# Reading a Minibinder's Interface with Thioredoxin

The target is a thioredoxin from Aquificota, possibly one domain of the full protein, and the starting design is a 71-residue minibinder. All the structures and outcomes described here come from computational models, and none has been checked by experiment.

Target sequence: MGYSIDVTDENFEKLVIEKSYEKPVVVDFWAPWCGPCQMLKPVLEKLSKEYDFILAKVNTDENSMTANQFGVSGIPDVRIFIDGKEVDRFVGALPEPKIREILSKHMKSEIDRYLEEAYMEYMAGNLEEAEKIYEKLMREHPENKKIILEAAKFYIKENKLDEAERLLSEIKEYEKEYFPKAQALKELITFKNWCENLTAENELDRLLKEGACSAIHEDYKTALEKFLKIVQIDKKYRDEAGRKAMVAIFNILGESDPLTREYRKKLAMWLY

Starting design: MSRLRRLLRHLRRLELPDPDDFEPDPDTPAIAIRFPRLDDDDGDTDLYLPLYPVRDGDRRRWAIAVEERPR

Backbone model:
Amino acid sequence: MGYSIDVTDENFEKLVIEKSYEKPVVVDFWAPWCGPCQMLKPVLEKLSKEYDFILAKVNTDENSMTANQFGVSGIPDVRIFIDGKEVDRFVGALPEPKIREILSKHMKSEIDRYLEEAYMEYMAGNLEEAEKIYEKLMREHPENKKIILEAAKFYIKENKLDEAERLLSEIKEYEKEYFPKAQALKELITFKNWCENLTAENELDRLLKEGACSAIHEDYKTALEKFLKIVQIDKKYRDEAGRKAMVAIFNILGESDPLTREYRKKLAMWLY
Amino acid sequence: MSRLRRLLRHLRRLELPDPDDFEPDPDTPAIAIRFPRLDDDDGDTDLYLPLYPVRDGDRRRWAIAVEERPR
Repeated sequence: MGYSIDVTDENFEKLVIEKSYEKPVVVDFWAPWCGPCQMLKPVLEKLSKEYDFILAKVNTDENSMTANQFGVSGIPDVRIFIDGKEVDRFVGALPEPKIREILSKHMKSEIDRYLEEAYMEYMAGNLEEAEKIYEKLMREHPENKKIILEAAKFYIKENKLDEAERLLSEIKEYEKEYFPKAQALKELITFKNWCENLTAENELDRLLKEGACSAIHEDYKTALEKFLKIVQIDKKYRDEAGRKAMVAIFNILGESDPLTREYRKKLAMWLY
Repeated sequence: MSRLRRLLRHLRRLELPDPDDFEPDPDTPAIAIRFPRLDDDDGDTDLYLPLYPVRDGDRRRWAIAVEERPR
């Protein structure tokens, strides 16, 4: 469990440097006259519990030897120590999301540790235990969209496609970071349904099914070839399924991927 | 040497963080710098330099103020 302590010139070596071999230590160089220091302190206290680090608070007015040793001038000055070494640093009262980015490079949050545990249980074949972890996280953090996305990936892999779709529907278009990822997973659900549940009654159905099966196995070149052939034969087939499937793959691969660049050109020739 | 000249020299030696990393707020500083006290200071107050992240078009810059406070 993360906690905070007041550190002095006399105990800095023991409480920061030596302690950092056991647990990350985040040093906050501050002073009573520093308004931004007071604004940052409660944020760091909260994050210490979440990321399980020791917050070592050093009052620079009272501990000038340590402050001078580290060349502290502008405050708040925050330093991250791991294994006896300063591994990162920032100055100023950064917004919490920026602080989380810095911390995440060096340590994992409680939520991230549970997500990793769930993935490891899944990889070990302990599917019931993995599901329990995802359900616990969603119950305790119902607004956390990262958890929802990871749980949806788990349900897709377990072929619980209705549950995955239900979860992904909770992510709305205004959530700019998560909505594109949710849409990509919805497209994967569509491919999985076509691959596994489509009964092919004609050549276009066969191409769709084969393309979808290729896509779920990450053979995107074969998938694009099959879907492009659908567009070439009948671009209105199943409400333009050939074109929509190609666009879905472009979204998965990204606009800079060579396959995306090549097949957008080929698709454009058939759409005008 | 005047306080302003010493402040400007001190600031030139500092490697300030990128103001684009901070939310703009003209009323709340993000950094506070203590101006080094010198033997020939003419007061009994410390000099503080709060830095404010402010908008400058699509970018941000530091807006600088000088504050005096009793020790």

The binder lays its first strand against the target's loops. Binder A30 and A32 form backbone hydrogen bonds with target A93 and I75, while I31, between them, rests on target G74, V91 and G92. Binder A32, R34 and Y48 gather around target W33, and R34 forms a salt bridge with target D61.

The loop preceding this strand extends the interface. Its P17 meets target V91, F22 covers target G92, A93 and L94, and D21 pairs with target K98. Binder E23, T28 and P29 lie against target P95, M39 and P36, respectively.

## The first strand and the loop before it

The first candidate changes F to L at position 22 and A to I at position 30. Binder F22 covers target G92 through L94, and A30 hydrogen-bonds to target A93. The takeaway is that predicted binding deteriorates sharply. No reliable bound arrangement emerges, so the new contacts cannot be read. Leucine lacks a flat ring and isoleucine adds bulk beside a backbone bond, so either edit could be responsible.

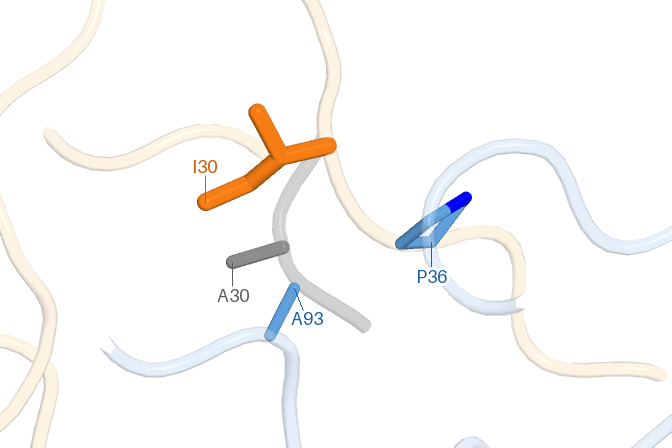
The A30I variant is overlaid on the earlier pose near target P36 and A93, with the old side chain gray, the new one orange and target residues blue. In every panel, a dashed line is a polar contact in that particular model; the text follows the consensus of the predictions, so the two can differ.

Returning to the start, the next candidate changes L to F at position 14 and P to A at position 29. Binder L14 grazes target S73, and P29 rests on target P36. The change is essentially neutral for predicted binding. F14 lies against target S73 and G74, and A29 keeps the P36 contact. The added contact brings no net gain, and the edits are not kept.

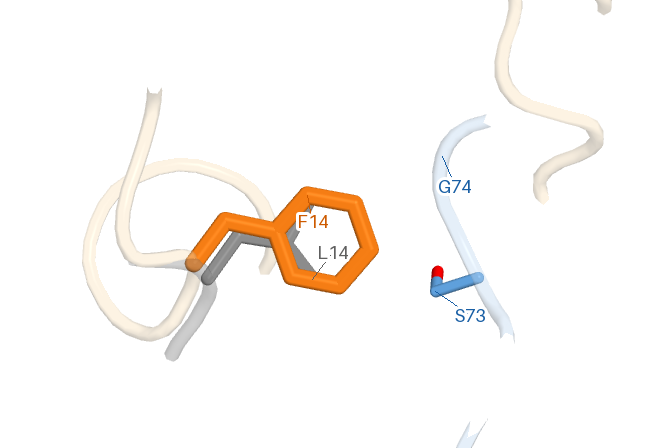
L14F is shown beside target S73 and G74.

Another changes E to R at position 23 and A to L at position 32. Binder E23 touches target P95, while A32 sits against target W33 and C34 and hydrogen-bonds to I75. This binder is expected to bind far more weakly than the starting design, and its placement is uncertain. Leucine may fit poorly beside W33, or arginine may be unwelcome near the positive target K98.

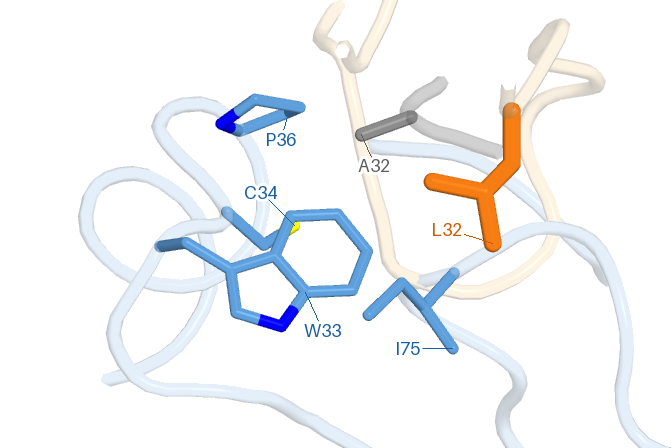
The A32L variant is overlaid on the earlier pose near target W33, C34, P36 and I75.

## The helix and an outlying loop

The next edits are H to Y at position 10 and G to P at position 43. H10, in the binder's helix, only brushes target S73, and G43 has no lasting target contact. Here, modelled binding improves, and this becomes the best design so far. Y10 still only brushes S73 and P43 makes no steady contact, but binder I33 now meets target G74 and binder P70 meets target W33. Proline may stiffen its loop, or tyrosine may help settle the fold. Both edits carry forward, with their separate effects unknown.

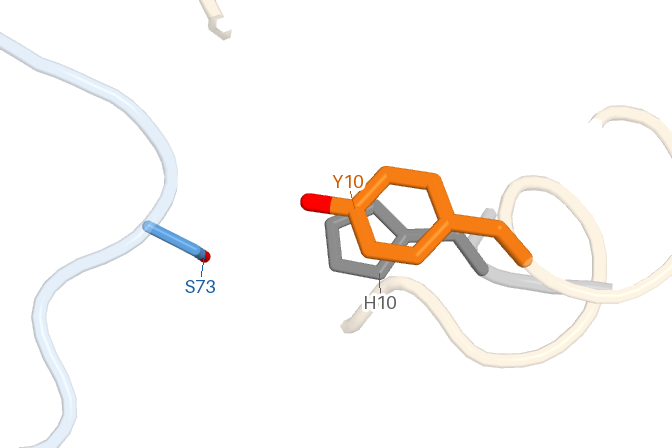
H10Y is shown near target S73.

## The surface between target W33 and K98

On this new background, a candidate changes F to Y at position 22 and A to Y at position 32. Binder F22 covers target G92 through L94, and A32 touches target W33, C34 and now P36 while bonding to I75. The paired change hurts predicted binding. Both tyrosines keep those contacts, and Y22 adds a hydrogen bond to the backbone of target V91. The contacts do not explain the decline, though burying a hydroxyl or accommodating a large ring could carry a cost.

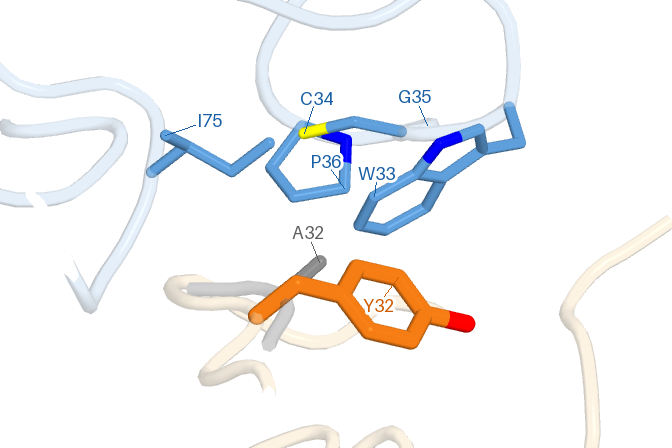
A32Y is shown with target W33, C34, G35, P36 and I75.

Next come I to Q at position 31 and P to D at position 70. Binder I31 rests on target G74, V91 and G92, and P70 on target W33. This candidate is predicted to bind far more weakly than the best design so far. Q31 only skims its surroundings, D70 has no steady contact, and binder A32 loses target C34 and P36. A flexible, polar glutamine probably anchors the strand less well than isoleucine, although the edit at 70 may contribute.

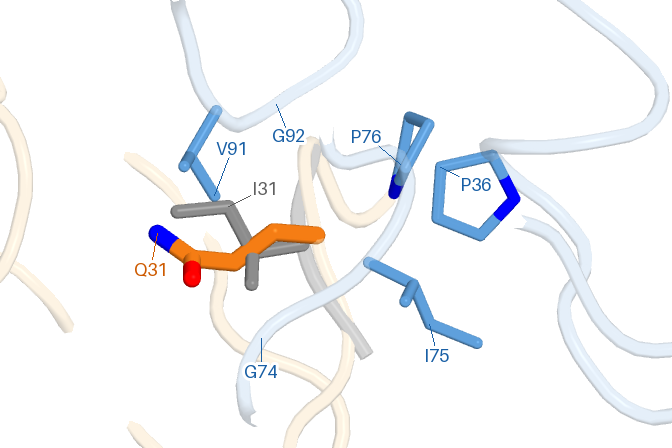
I31Q is shown among target P36, G74, I75, P76, V91 and G92.

The following candidate changes L to N at position 14 and D to A at position 21. Binder L14 lightly touches target S73, while D21 lies against target K98 and forms a salt bridge with it. The result is that computed binding deteriorates. N14 makes no lasting contact, and A21 merely grazes target L94, P95 and K98. Losing the charge pair is a plausible cause, though the edit at 14 cannot be excluded.

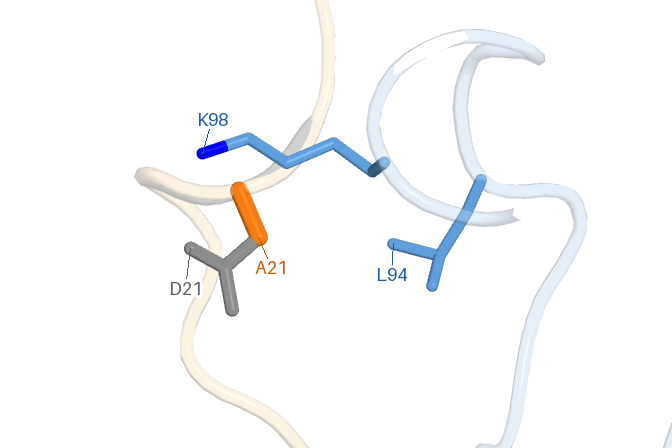
D21A is shown near target L94 and K98.

## The backbone pairing at target A93

A further candidate changes E to D at position 23 and A to I at position 30. In the best design so far, E23 just reaches target P95 and A30 bonds to target A93. The change greatly harms predicted binding. I30 keeps the bond and presses against target G92 and A93, but D23 loses steady contact. Binder F22 also loses G92 and A93, and D21 no longer nestles against target K98. Isoleucine may be displacing the neighboring loop, or the shorter acid may be altering its shape.

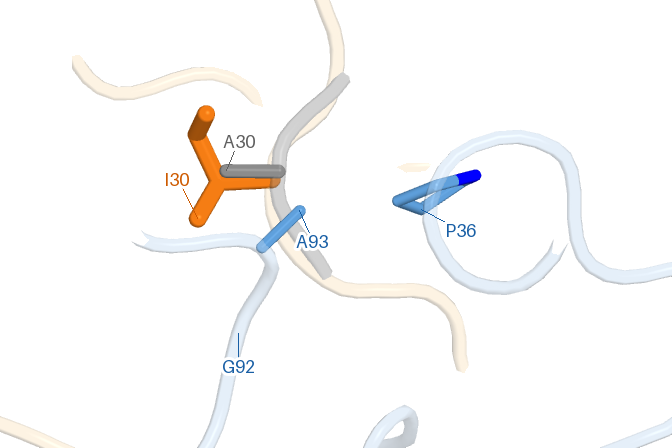
A30I is shown with target P36, G92 and A93.

Another changes A to V at position 30 and P to D at position 70, the residues that meet target A93 and W33, respectively. This binder is expected to bind more weakly than the best design so far. V30 retains the backbone bond, while D70 loses W33. Valine's branching may be awkward here, or the lost contact may matter. Since the earlier candidate with D70 fares much worse, Q31 probably added to that setback.

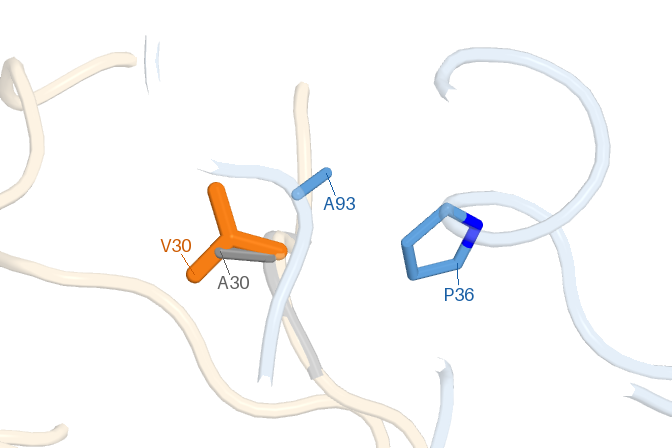
A30V is shown near target P36 and A93.

The next pairs A to V at position 30 with A to Y at position 32, replacing the alanines that bond to target A93 and I75. In the model, binding deteriorates severely. The binder shifts and both bonds disappear, leaving V30 grazing target I75 and Y32 grazing target S73 through I75. Binder P17, I33 and R34 also lose their packing against the target. Each edit preserved its bond in an earlier candidate, which suggests that the strand cannot accommodate both enlargements together.

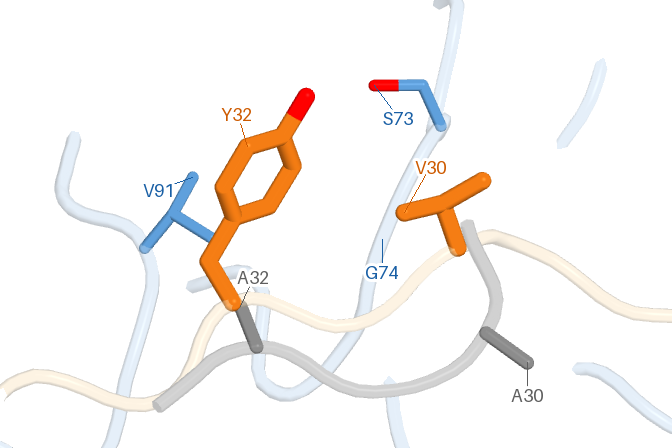
A32Y and A30V are shown near target S73, G74 and V91, with the old binder overlaid on the new pose.

## The rim and the supporting fold

A candidate now changes E to Q at position 23 and R to F at position 71. Binder E23 brushes target P95, and the terminal R71 has no steady contact. The change is about neutral for modelled binding. Q23 still brushes P95, and F71 makes a backbone hydrogen bond with target G35. The charge at 23 appears dispensable in this pairing, and a bond from a mobile chain end may be worth little. Neither edit is retained.

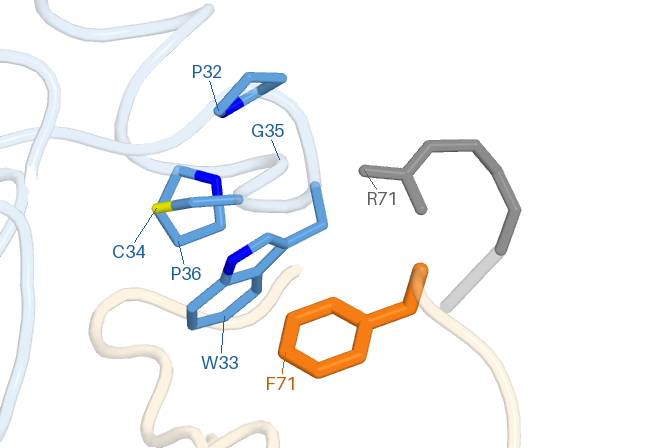
R71F is shown beside target P32, W33, C34, G35 and P36.

Then come F to Y at position 22 and Y to S at position 52. Binder F22 covers target G92 through L94, whereas Y52, in the second strand, has no lasting target contact. This binder is predicted to bind much more weakly than the best design so far. Y22 again keeps its packing and bonds to target V91, S52 makes no steady contact, and binder I33 loses target G74. Removing the ring at 52 may undermine the fold, although Y22 could share the blame.

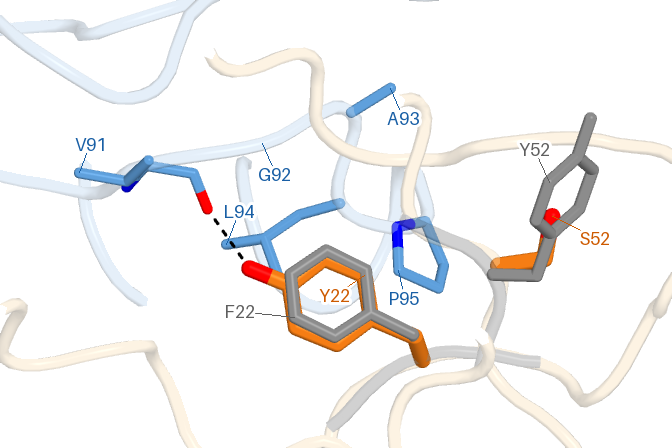
F22Y and Y52S are shown with target V91, G92, A93, L94 and P95.

The next candidate changes R to E at position 5, in the helix, and A to Q at position 63, in the third strand. Neither original residue steadily touches the target. The takeaway is that predicted binding improves, making this the best design so far. The new residues make no steady contacts either, and binder P70 loses target W33, so contacts do not explain the gain. Glutamate might ease repulsion in an arginine-rich helix, and glutamine might suit the strand better. Both carry forward.

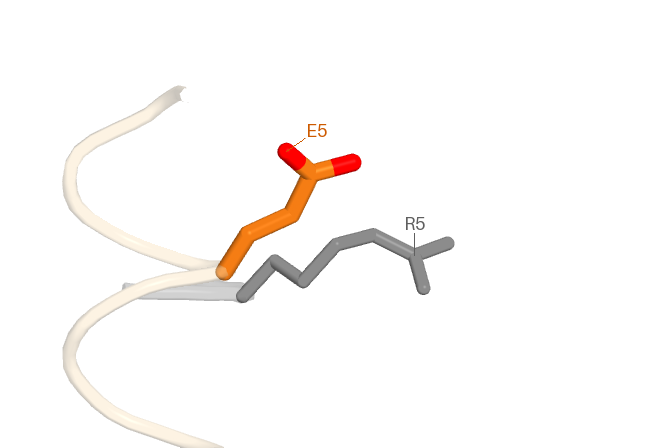
R5E is shown with no target residue close enough to be drawn.

From there, a candidate changes E to D at position 23 and P to A at position 53. Binder E23 now rests on target P95, and P53 has no steady contact. The change hurts computed binding. D23 keeps P95 and A53 gains no contact, leaving no clear explanation at the interface. The shorter acid or the loss of proline's rigidity may alter the binder's shape. These edits are dropped.

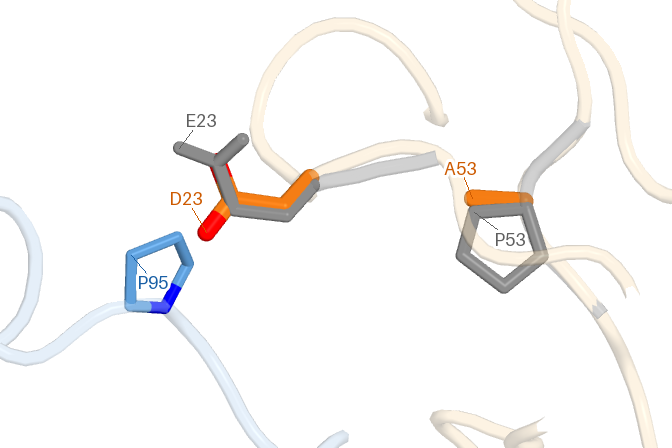
E23D and P53A are shown with target P95.

## What this surface asks of a binder

The best design overall carries R5E, H10Y, G43P and A63Q. Its interface is modelled with confidence, and it is predicted to bind far better than the start.

Final design: MSRLERLLRYLRRLELPDPDDFEPDPDTPAIAIRFPRLDDDDPDTDLYLPLYPVRDGDRRRWQIAVEERPR

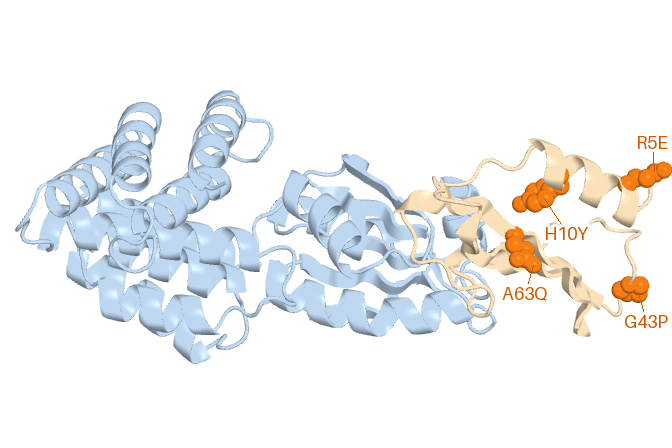
The final complex shows the target in pale blue, the binder in pale orange and the side chains that differ from the start as orange spheres.

The predictions favor a strand that pairs with target A93 and I75, with small alanines at binder positions 30 and 32 and a nonpolar isoleucine at 31. Beside it, they favor phenylalanine at 22 over target G92 through L94, and an acid at 21 facing target K98. The final model also retains binder P17, E23, T28, I33, R34 and Y48 as contacts, including R34's salt bridge to target D61. Of these, only position 23 was varied.

They argue against bulk at 30 or 32, a polar residue at 31, and replacing F22 or Y52, although every edit came paired with another. Extra hydrogen bonds or contacts do not by themselves improve predicted binding. Both gains come from edits with little or no direct target contact, suggesting that this surface is best served by preserving the central fit and refining the fold behind it.